User: The target is the PAG1 protein of Curionopolis virus.

Target sequence: MKSLGDWLFQYSLDRSLFVTRMFESEEEFLDFYVDLYIACKSVNESIHVTVTRSLIDPFHVIFRIWQT

Starting antibody Fv, numbered sequentially along each chain: VH: EVKLQQSGAELARPGTSVKLSCKASGYTFTFSYSQWIKQRPGQGLEWIGAVDIDDGSTRFSQKFKGKATLTADKSSSTAYMQLSSLSSEDSAVYFCARTVFEDEDGEFEENLYWGQGTSVTVSA VL: DIVMTQSQKFMSTSIGDRVSITCKASQNILDFLAWYQQKPGQSPKLLIYSADTRATGVPDRFIGSESGTDFTLTISNMQSEDLADYFCQQSFSSTAAFGAGTKLELK

This is the structural model for those sequences.
């Protein structure tokens, strides 16, 4: 399982990143998403996070980190 | 066209283990995960768990923790389920379902595919 | 754990009828509810997801609806090919659970 720091490091290299993560609960998802959002904005206000949740299994989530 | 091929029928003795496979072929996709479902003869569907094909992470129904182990091989796009300590209660058809995601200009298209099922028979 | 209850194990119906199959969740699951059809010897087939959205290729006679924790699959103008088992599944929790199923039979 990749850490938030690993994802942000990879983003810094690529400037666009798609990653998946499977969560055990809605609370775990929301906690991670809030942490990711705050971390991205602390690096640069122009960094955005787009979230795609599986329609079949909403605990499988795709995050897109990107910049305008 | 995406095809899901599950491994062949298994006949096993009580107390042993079996490993089932489910391979996706016929296209390229960005991400996918597999779910596994148990069905005993004349009974309903039971959700066992799920495995992310790309990173191998898993989730399990509480009933199947310790019974089922889910793994994946990204390079062959194959999901595996091992059932341990087999008993007659494990005799069933096991389905894999694969949810795939294609990146369409920043929006993902989601599709669900089913394998044909694998019969496991545990005989005394 | 979230329990999904399909109170009718069997339902008798006739071709052309309007049939409603129900599923009740033991707690609020929002719209994270799917309906599956399964014919003998076949894999399940997704009919409805997000409580009311038909999957691709599913005839519009299949209608999903919800009221609180009560979910309904309605088949308008029932056809012979609709004789099957029907399962609901919640995906609100990480341990997605199926209902026990409802078998549609001819009268």
């Amino acid at each position: 399982m990749k850490s938030l720091g690993d994802w942000l490091f990879q983003y810094s290299l690529d400037r666009s990143l798609f990653v998946t993560r499977m969560f055990e609960s809605e609370e775990e998802f929301l906690d991670f998403y809030v942490d990711l959002y705050i971390a991205c904005k602390s690096v640069n206000e122009s960094i955005h996070v787009t979230v795609t949740r599986s329609l079949i299994d909403p605990f499988h989530v795709i995050f897109r980190i990107w910049q305008t | 066209e995406v095809k899901l091929q599950q491994s062949g029928a298994e006949l096993a003795r009580p107390g042993t283990s079996v490993k089932l496979s489910c391979k996706a072929s016929g296209y390229t996709f960005t991400f996918s995960y597999s779910q596994w479902i148990k069905q005993r003869p004349g009974q309903g569907l039971e959700w066992i768990g799920a495995v992310d094909i790309d990173d191998g992470s898993t989730r399990f129904s509480q009933k199947f923790k310790g019974k089922a182990t889910l793994t994946a091989d990204k390079s062959s796009s194959t999901a595996y389920m091992q059932l341990s300590s087999l008993s007659s209660e494990d005799s069933a058809v096991y389905f894999c379902a694969r949810t795939v995601f294609e990146d369409e200009d920043g929006e993902f298209e989601e599709n669900l595919y089913w394998g044909q099922g694998t019969s496991v028979t545990v005989s005394a | 754990d979230i329990v999904m209850t399909q109170s009718q194990k069997f339902m008798s119906t006739s071709i052309g009828d309007r049939v409603s199959i129900t599923c009740k969740a033991s707690q609020n699951i929002l719209d994270f509810l799917a309906w599956y059809q399964q014919k003998p010897g076949q894999s399940p087939k997704l009919l409805i997801y997000s409580a009311d959205t038909r999957a691709t290729g599913v005839p519009d006679r299949f209608i999903g609806s919800e009221s609180g924790t009560d979910f309904t699959l309605t088949i308008s103008n029932m056809q012979s090919e609709d004789l099957a088992d029907y399962f609901c599944q919640q995906s609100f929790s990480s341990t997605a659970a199926f209902g026990a199923g409802t078998k549609l039979e001819l009268k």

Model: Every structure and effect described here is computed by predicting the interface, and none is measured.

User: What happens with heavy-chain S to G at position 57 and R to S at position 59?

Model: The pair is strongly disfavored by the calculation, which finds no reliable binding mode. In the starting design, heavy-chain R59 in CDR-H2 forms a salt bridge with target D57 and lies against M22 and E24, while heavy-chain S57 only grazes M22. Serine lacks arginine's charge and reach, a likely cost, though glycine could also loosen the loop.

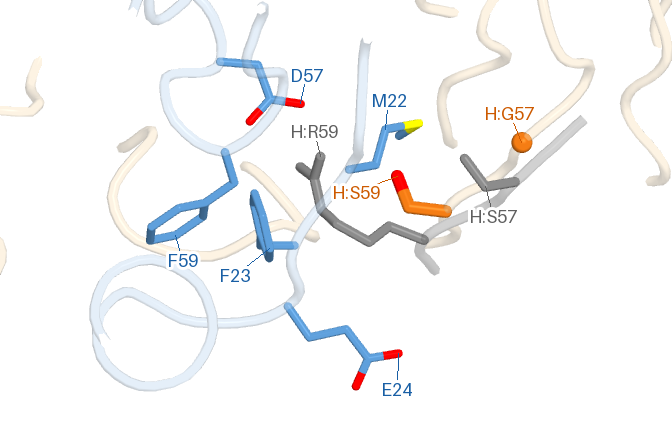
Heavy-chain R59S and S57G near target M22, E24 and D57, with old side chains gray, new ones orange and target residues blue. Here and below, any dashes link polar atoms that lie close in one sampled model; the description keeps to bonds found in a majority of the models.

User: What about heavy-chain F to Q at both positions 31 and 108?

Model: The modelled interface deteriorates sharply, leaving no dependable placement. These rings, in CDR-H1 and CDR-H3, both cover target F18 and I62. Polar glutamine is probably a poor substitute on that hydrophobic strand surface.

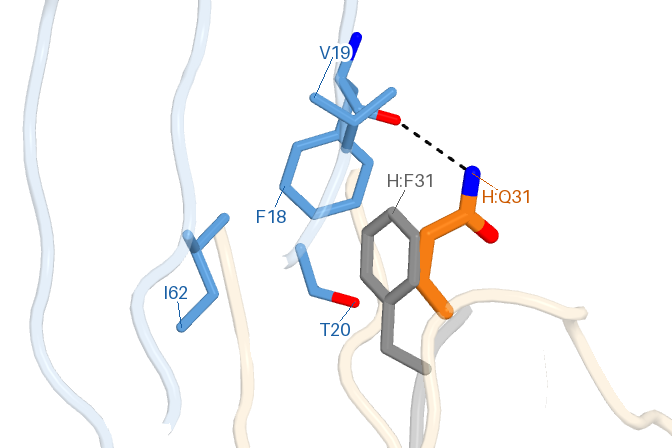
Heavy-chain F31Q beside target F18, T20 and I62.

User: And heavy-chain T to P at position 58 with R to T at position 59?

Model: This is a far poorer predicted binder, with its position on the target uncertain. Threonine cannot make the salt bridge to target D57. Heavy-chain T58 has little target contact, but proline might distort CDR-H2, so either mutation could be responsible.

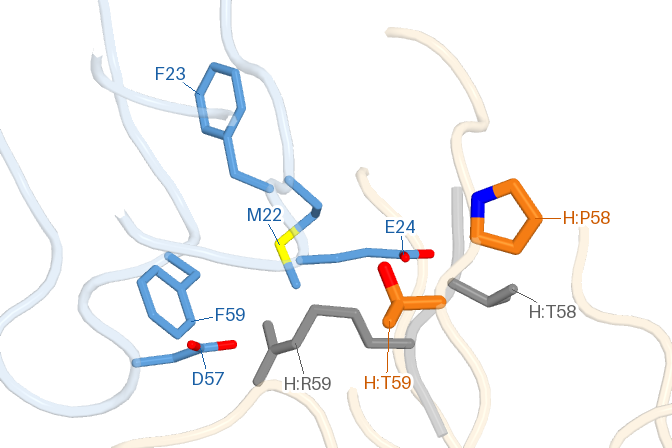
Heavy-chain R59T and T58P near target M22, E24 and D57.

User: How do light-chain F to L at position 92 and S to A at position 94 fare?

Model: They are expected to reduce affinity. Light-chain S94, in CDR-L3, hydrogen-bonds to the backbone of target E24 and touches F59. Alanine, with no hydroxyl, stays against E24 but loses both interactions, which may explain the decline. Light-chain position 92 only brushes target F59 with either residue.

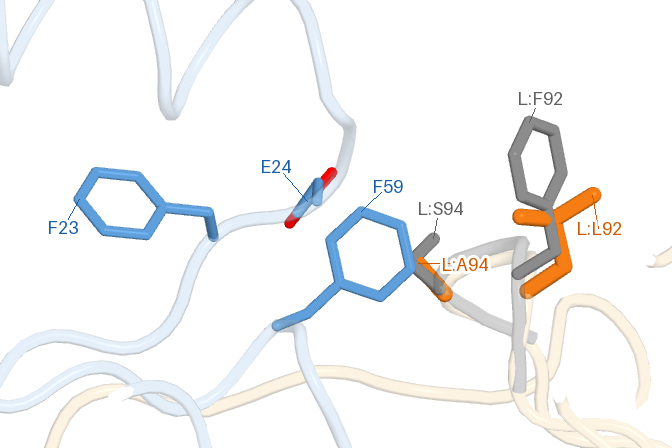
Light-chain S94A and F92L near target E24 and F59.

User: What follows from heavy-chain D to Y at position 55 and E to L at position 110?

Model: Predicted binding weakens greatly, and no convincing complex emerges. Heavy-chain E110, in CDR-H3, hydrogen-bonds to target S54 and the backbone of L55 and I56. Leucine's side chain cannot accept such bonds. Heavy-chain D55 is peripheral, near target T20, though a bulky tyrosine there might contribute.

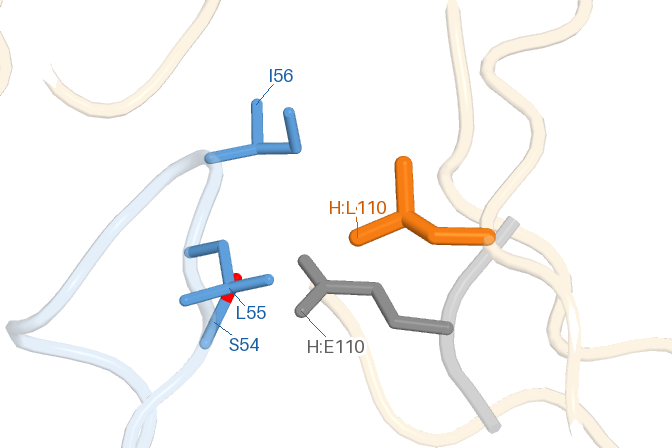
Heavy-chain E110L, overlaid on the earlier pose, beside target S54, L55 and I56.

User: Consider heavy-chain R to Y at position 59 and T to S at position 99.

Model: The calculation disfavors this heavily and yields no trustworthy arrangement. Tyrosine is large but uncharged, so bulk apparently cannot replace the pairing with target D57. The other mutation trims a CDR-H3 residue that just reaches target S54 and I56.

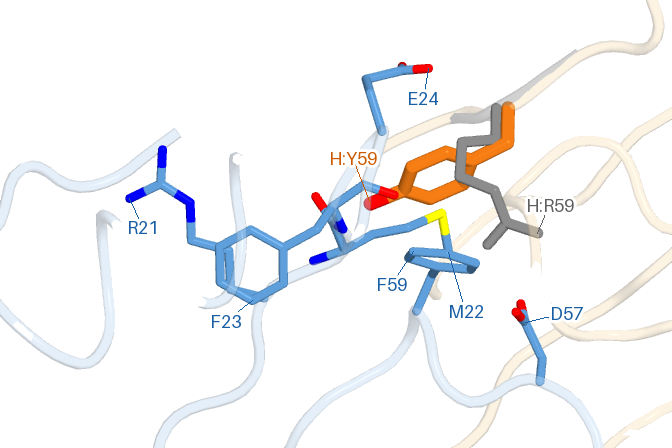
Heavy-chain R59Y, overlaid on the earlier pose, near target M22, E24 and D57.

User: What of heavy-chain F to S at position 108 and light-chain S to T at position 91?

Model: A large drop in affinity is expected, with no well-defined complex. Heavy-chain F108 rests on target F18, T52 and I62, which a small polar serine would probably leave exposed. Light-chain S91 skirts target I56, P58 and F59, and the added methyl's effect cannot be separated.

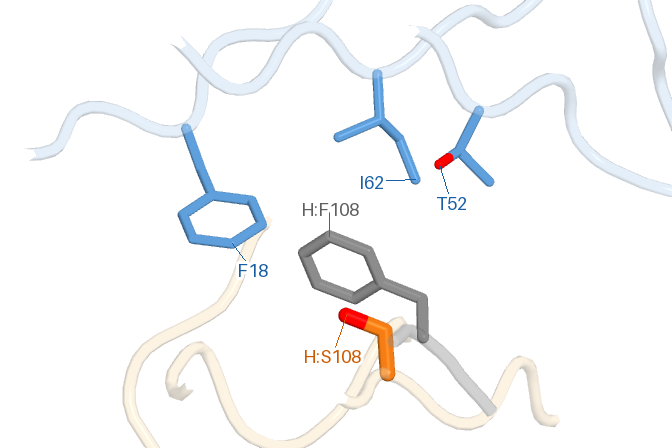
Heavy-chain F108S beside target F18, T52 and I62.

User: Suppose the mutations are heavy-chain R to L at position 59 and light-chain S to K at position 50.

Model: The result is a much poorer predicted binder that cannot be placed reliably. Leucine might suit target M22, but offers no charge to D57. The lysine also puts a long charged side chain in CDR-L2, near hydrophobic target L55.

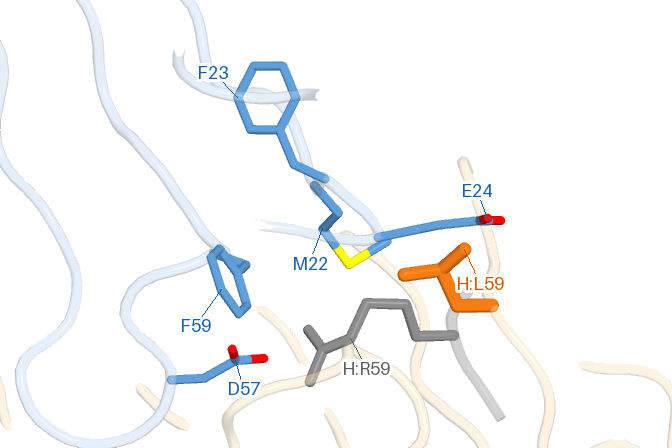
Heavy-chain R59L near target M22, E24 and D57.

User: And heavy-chain E to D at position 110 with light-chain S to G at position 50?

Model: The modelled interface deteriorates severely, with no clear binding mode. Aspartate keeps the charge but is one carbon shorter, perhaps too short to bond with the target's S54 to I56 loop. Light-chain S50 hardly meets target L55, though glycine may have its own effect.

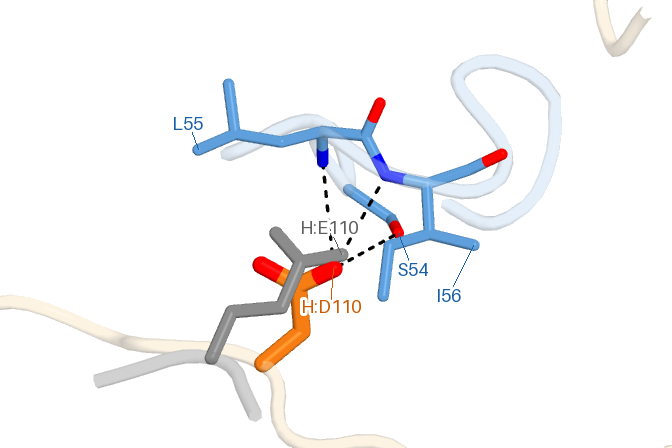
Heavy-chain E110D beside target S54, L55 and I56.

User: What do heavy-chain Y to M at position 33 and D to V at position 55 do?

Model: They are disfavored by the calculation. Heavy-chain Y33, in CDR-H1, hydrogen-bonds to target S54 and the D57 backbone while lying against H60. Methionine touches target M22, D57 and H60 but makes neither bond, the likeliest cost. Valine, like the aspartate it replaces, only skims target T20.

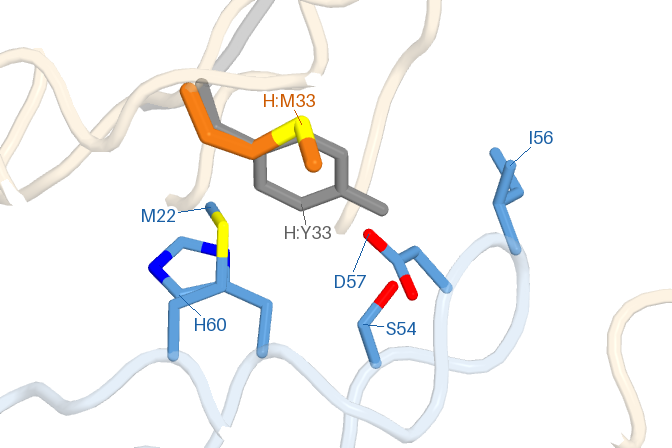
Heavy-chain Y33M among target M22, S54, D57 and H60.

User: How about heavy-chain T to L at position 99 and light-chain S to F at position 91?

Model: Affinity is expected to fall steeply, and the antibody's placement becomes uncertain. Both original residues are small and make only slight contact around target I56. Larger ones may crowd that loop or the junction between the antibody chains.

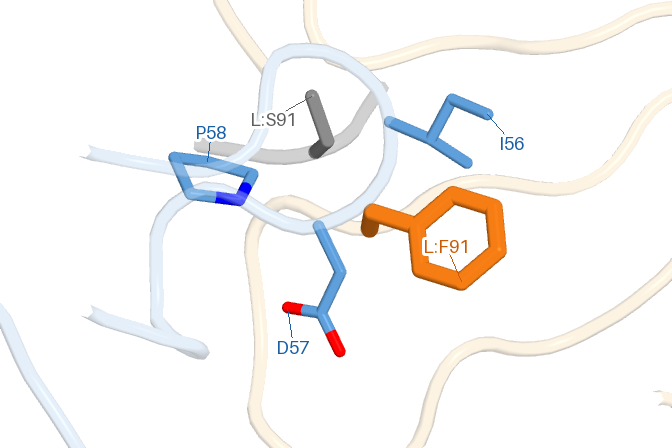
Light-chain S91F near target I56, D57 and P58.

User: What comes of heavy-chain T to I at position 30 and F to Y at position 101?

Model: The modelled interface improves, making this the best design so far, and both mutations carry forward. In CDR-H3, F101 lies against target S54 and I62. Tyrosine keeps I62 and now touches and hydrogen-bonds to H60. That bond plausibly helps, since heavy-chain position 30 makes no consistent contact before or after, but neither mutation is tested alone.

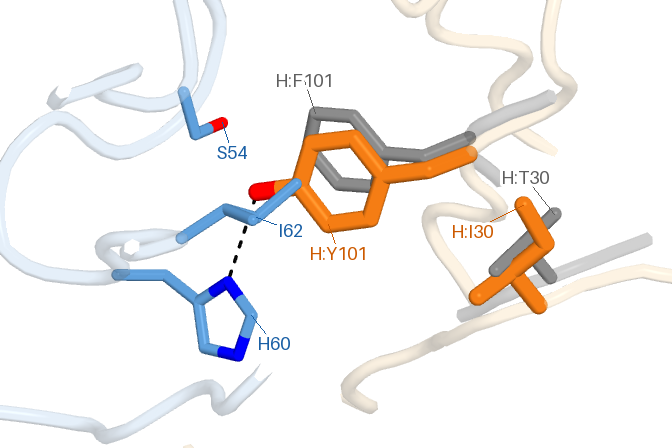
Heavy-chain F101Y and T30I, shown with target S54, H60 and I62.

User: From that design, what about heavy-chain R to M at position 59 and light-chain F to W at position 32?

Model: This is strongly disfavored, with no credible complex predicted. Methionine is long and flexible like arginine, yet cannot form the salt bridge to target D57. Tryptophan also enlarges the CDR-L1 ring resting on target P58 and might fit badly.

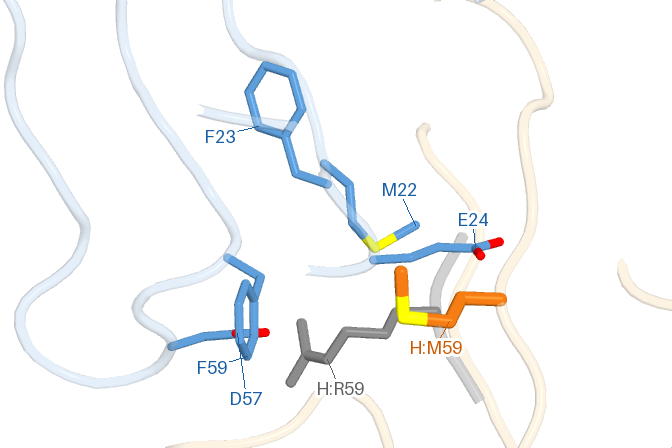
Heavy-chain R59M near target M22, E24, D57 and F59.

User: And heavy-chain D to T at position 55 with Y to L at position 101?

Model: The variant is a far poorer predicted binder, without a reliable orientation. Leucine removes the ring and hydroxyl that engage target H60. That seems more consequential than changing heavy-chain D55, which only brushes target T20 and R21.

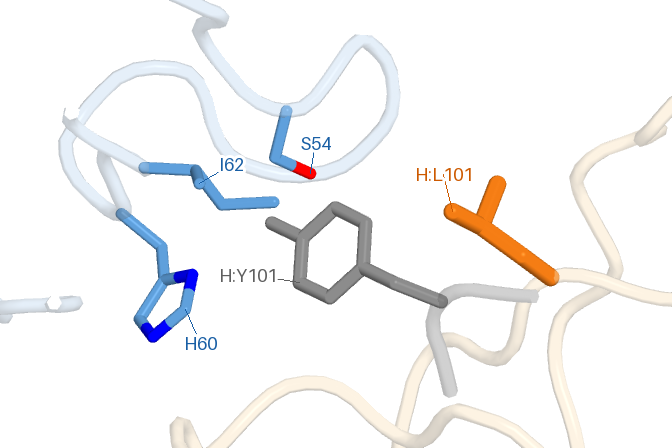
Heavy-chain Y101L, overlaid on the earlier pose, near target S54, H60 and I62.

User: What happens with heavy-chain S to T at position 57 and light-chain F to Y at position 32?

Model: These are expected to enhance affinity, and both join the best design so far. Heavy-chain S57 by now hydrogen-bonds to the backbone of target M22. Threonine preserves that bond and adds contact with R21, perhaps through its methyl. Light-chain Y32 rests on target P58 as phenylalanine does. Either mutation could supply the gain, which comes despite light-chain S94 losing its bond to target E24.

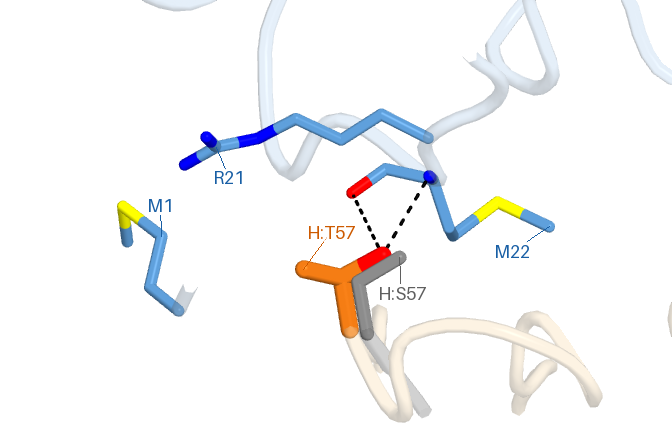
Heavy-chain S57T beside target M1, R21 and M22.

User: How do heavy-chain R to A at position 59 and Y to R at position 101 compare with that?

Model: The modelled interface deteriorates drastically, and no firm placement remains. Alanine gives up the salt bridge to target D57 and the reach toward M22, E24 and F59. Arginine puts a charge where a ring meets target H60 and I62. Both are plausible costs.

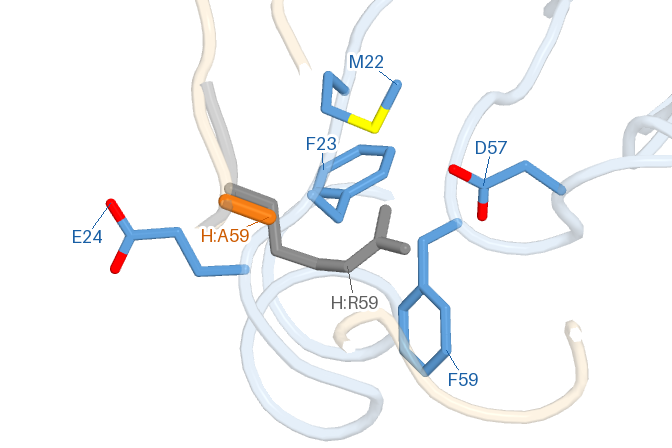
Heavy-chain R59A, overlaid on the earlier pose, near target M22, E24, D57 and F59.

User: What about heavy-chain F to V at position 31 and Y to I at position 101?

Model: They are expected to reduce affinity greatly. Valine touches target T20 and I62 but loses F18, which heavy-chain I30 now reaches. Isoleucine at position 101 keeps target I62 but loses H60. Heavy-chain D52 and T57 also lose their bonds to the target backbone. Hydrophobicity alone apparently cannot replace these rings.

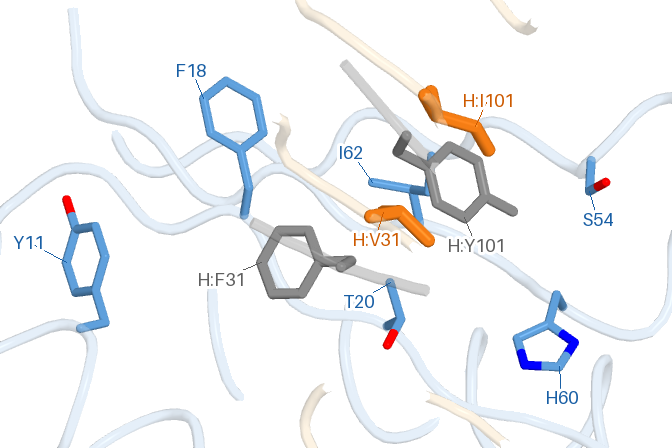
Heavy-chain F31V and Y101I near target F18, T20, H60 and I62.

User: And heavy-chain D to S at position 52 with light-chain F to N at position 92?

Model: Predicted affinity is essentially unchanged, so the best design so far stands. Heavy-chain D52, in CDR-H2, hydrogen-bonds to target T20, H60 and the R21 backbone, and serine keeps only the H60 bond. New bonds from light-chain S91 and S94 to the backbone of target I56 and E24, respectively, may compensate. Light-chain position 92 stays marginal.

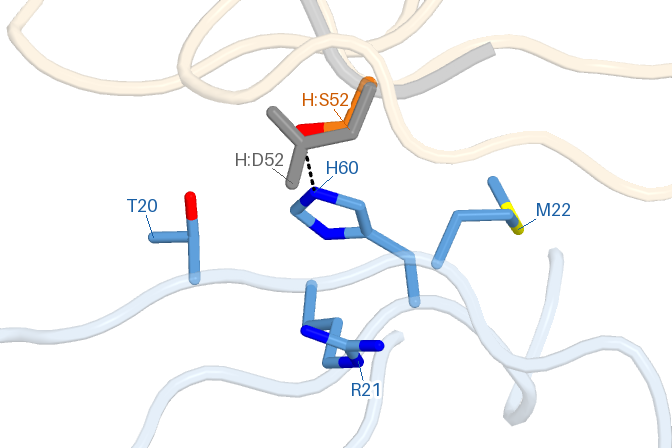
Heavy-chain D52S near target T20, R21 and H60.

User: Which design is best overall, and what does this target want?

Model: The best carries heavy-chain T30I, S57T and F101Y with light-chain F32Y. It is a far better predicted binder than the start, with a confidently modelled interface.

Its sequence is: VH: EVKLQQSGAELARPGTSVKLSCKASGYTFIFSYSQWIKQRPGQGLEWIGAVDIDDGTTRFSQKFKGKATLTADKSSSTAYMQLSSLSSEDSAVYFCARTVYEDEDGEFEENLYWGQGTSVTVSA VL: DIVMTQSQKFMSTSIGDRVSITCKASQNILDYLAWYQQKPGQSPKLLIYSADTRATGVPDRFIGSESGTDFTLTISNMQSEDLADYFCQQSFSSTAAFGAGTKLELK

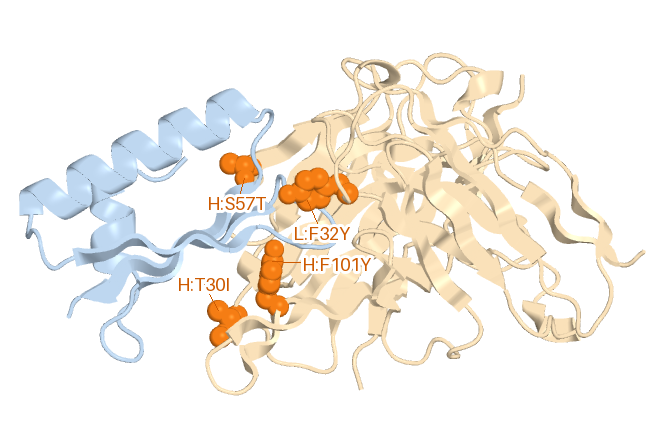
The final complex, with the target pale blue, the antibody pale orange and side chains differing from the start as orange spheres.

Because the mutations come in pairs, individual preferences are inferences. The predictions favor a heavy chain with arginine at 59 for target D57, glutamate at 110 for the target's S54 to I56 loop, and tyrosine at 33 for target S54 and the D57 backbone. They favor heavy-chain phenylalanines at 31 and 108 over the hydrophobic patch around target F18, tyrosine at 101 for target H60 and I62, and threonine at 57 along target R21 and M22. Light-chain Y32 and Y49 cover target P58 and L55, while heavy-chain 52 appears to accept either aspartate or serine beside target H60.

The predictions argue against neutral residues at heavy-chain 59, shortening or neutralizing heavy-chain E110, swapping the heavy chain's contact rings for polar or aliphatic side chains, and enlarging heavy-chain 99 and light-chain 91 together.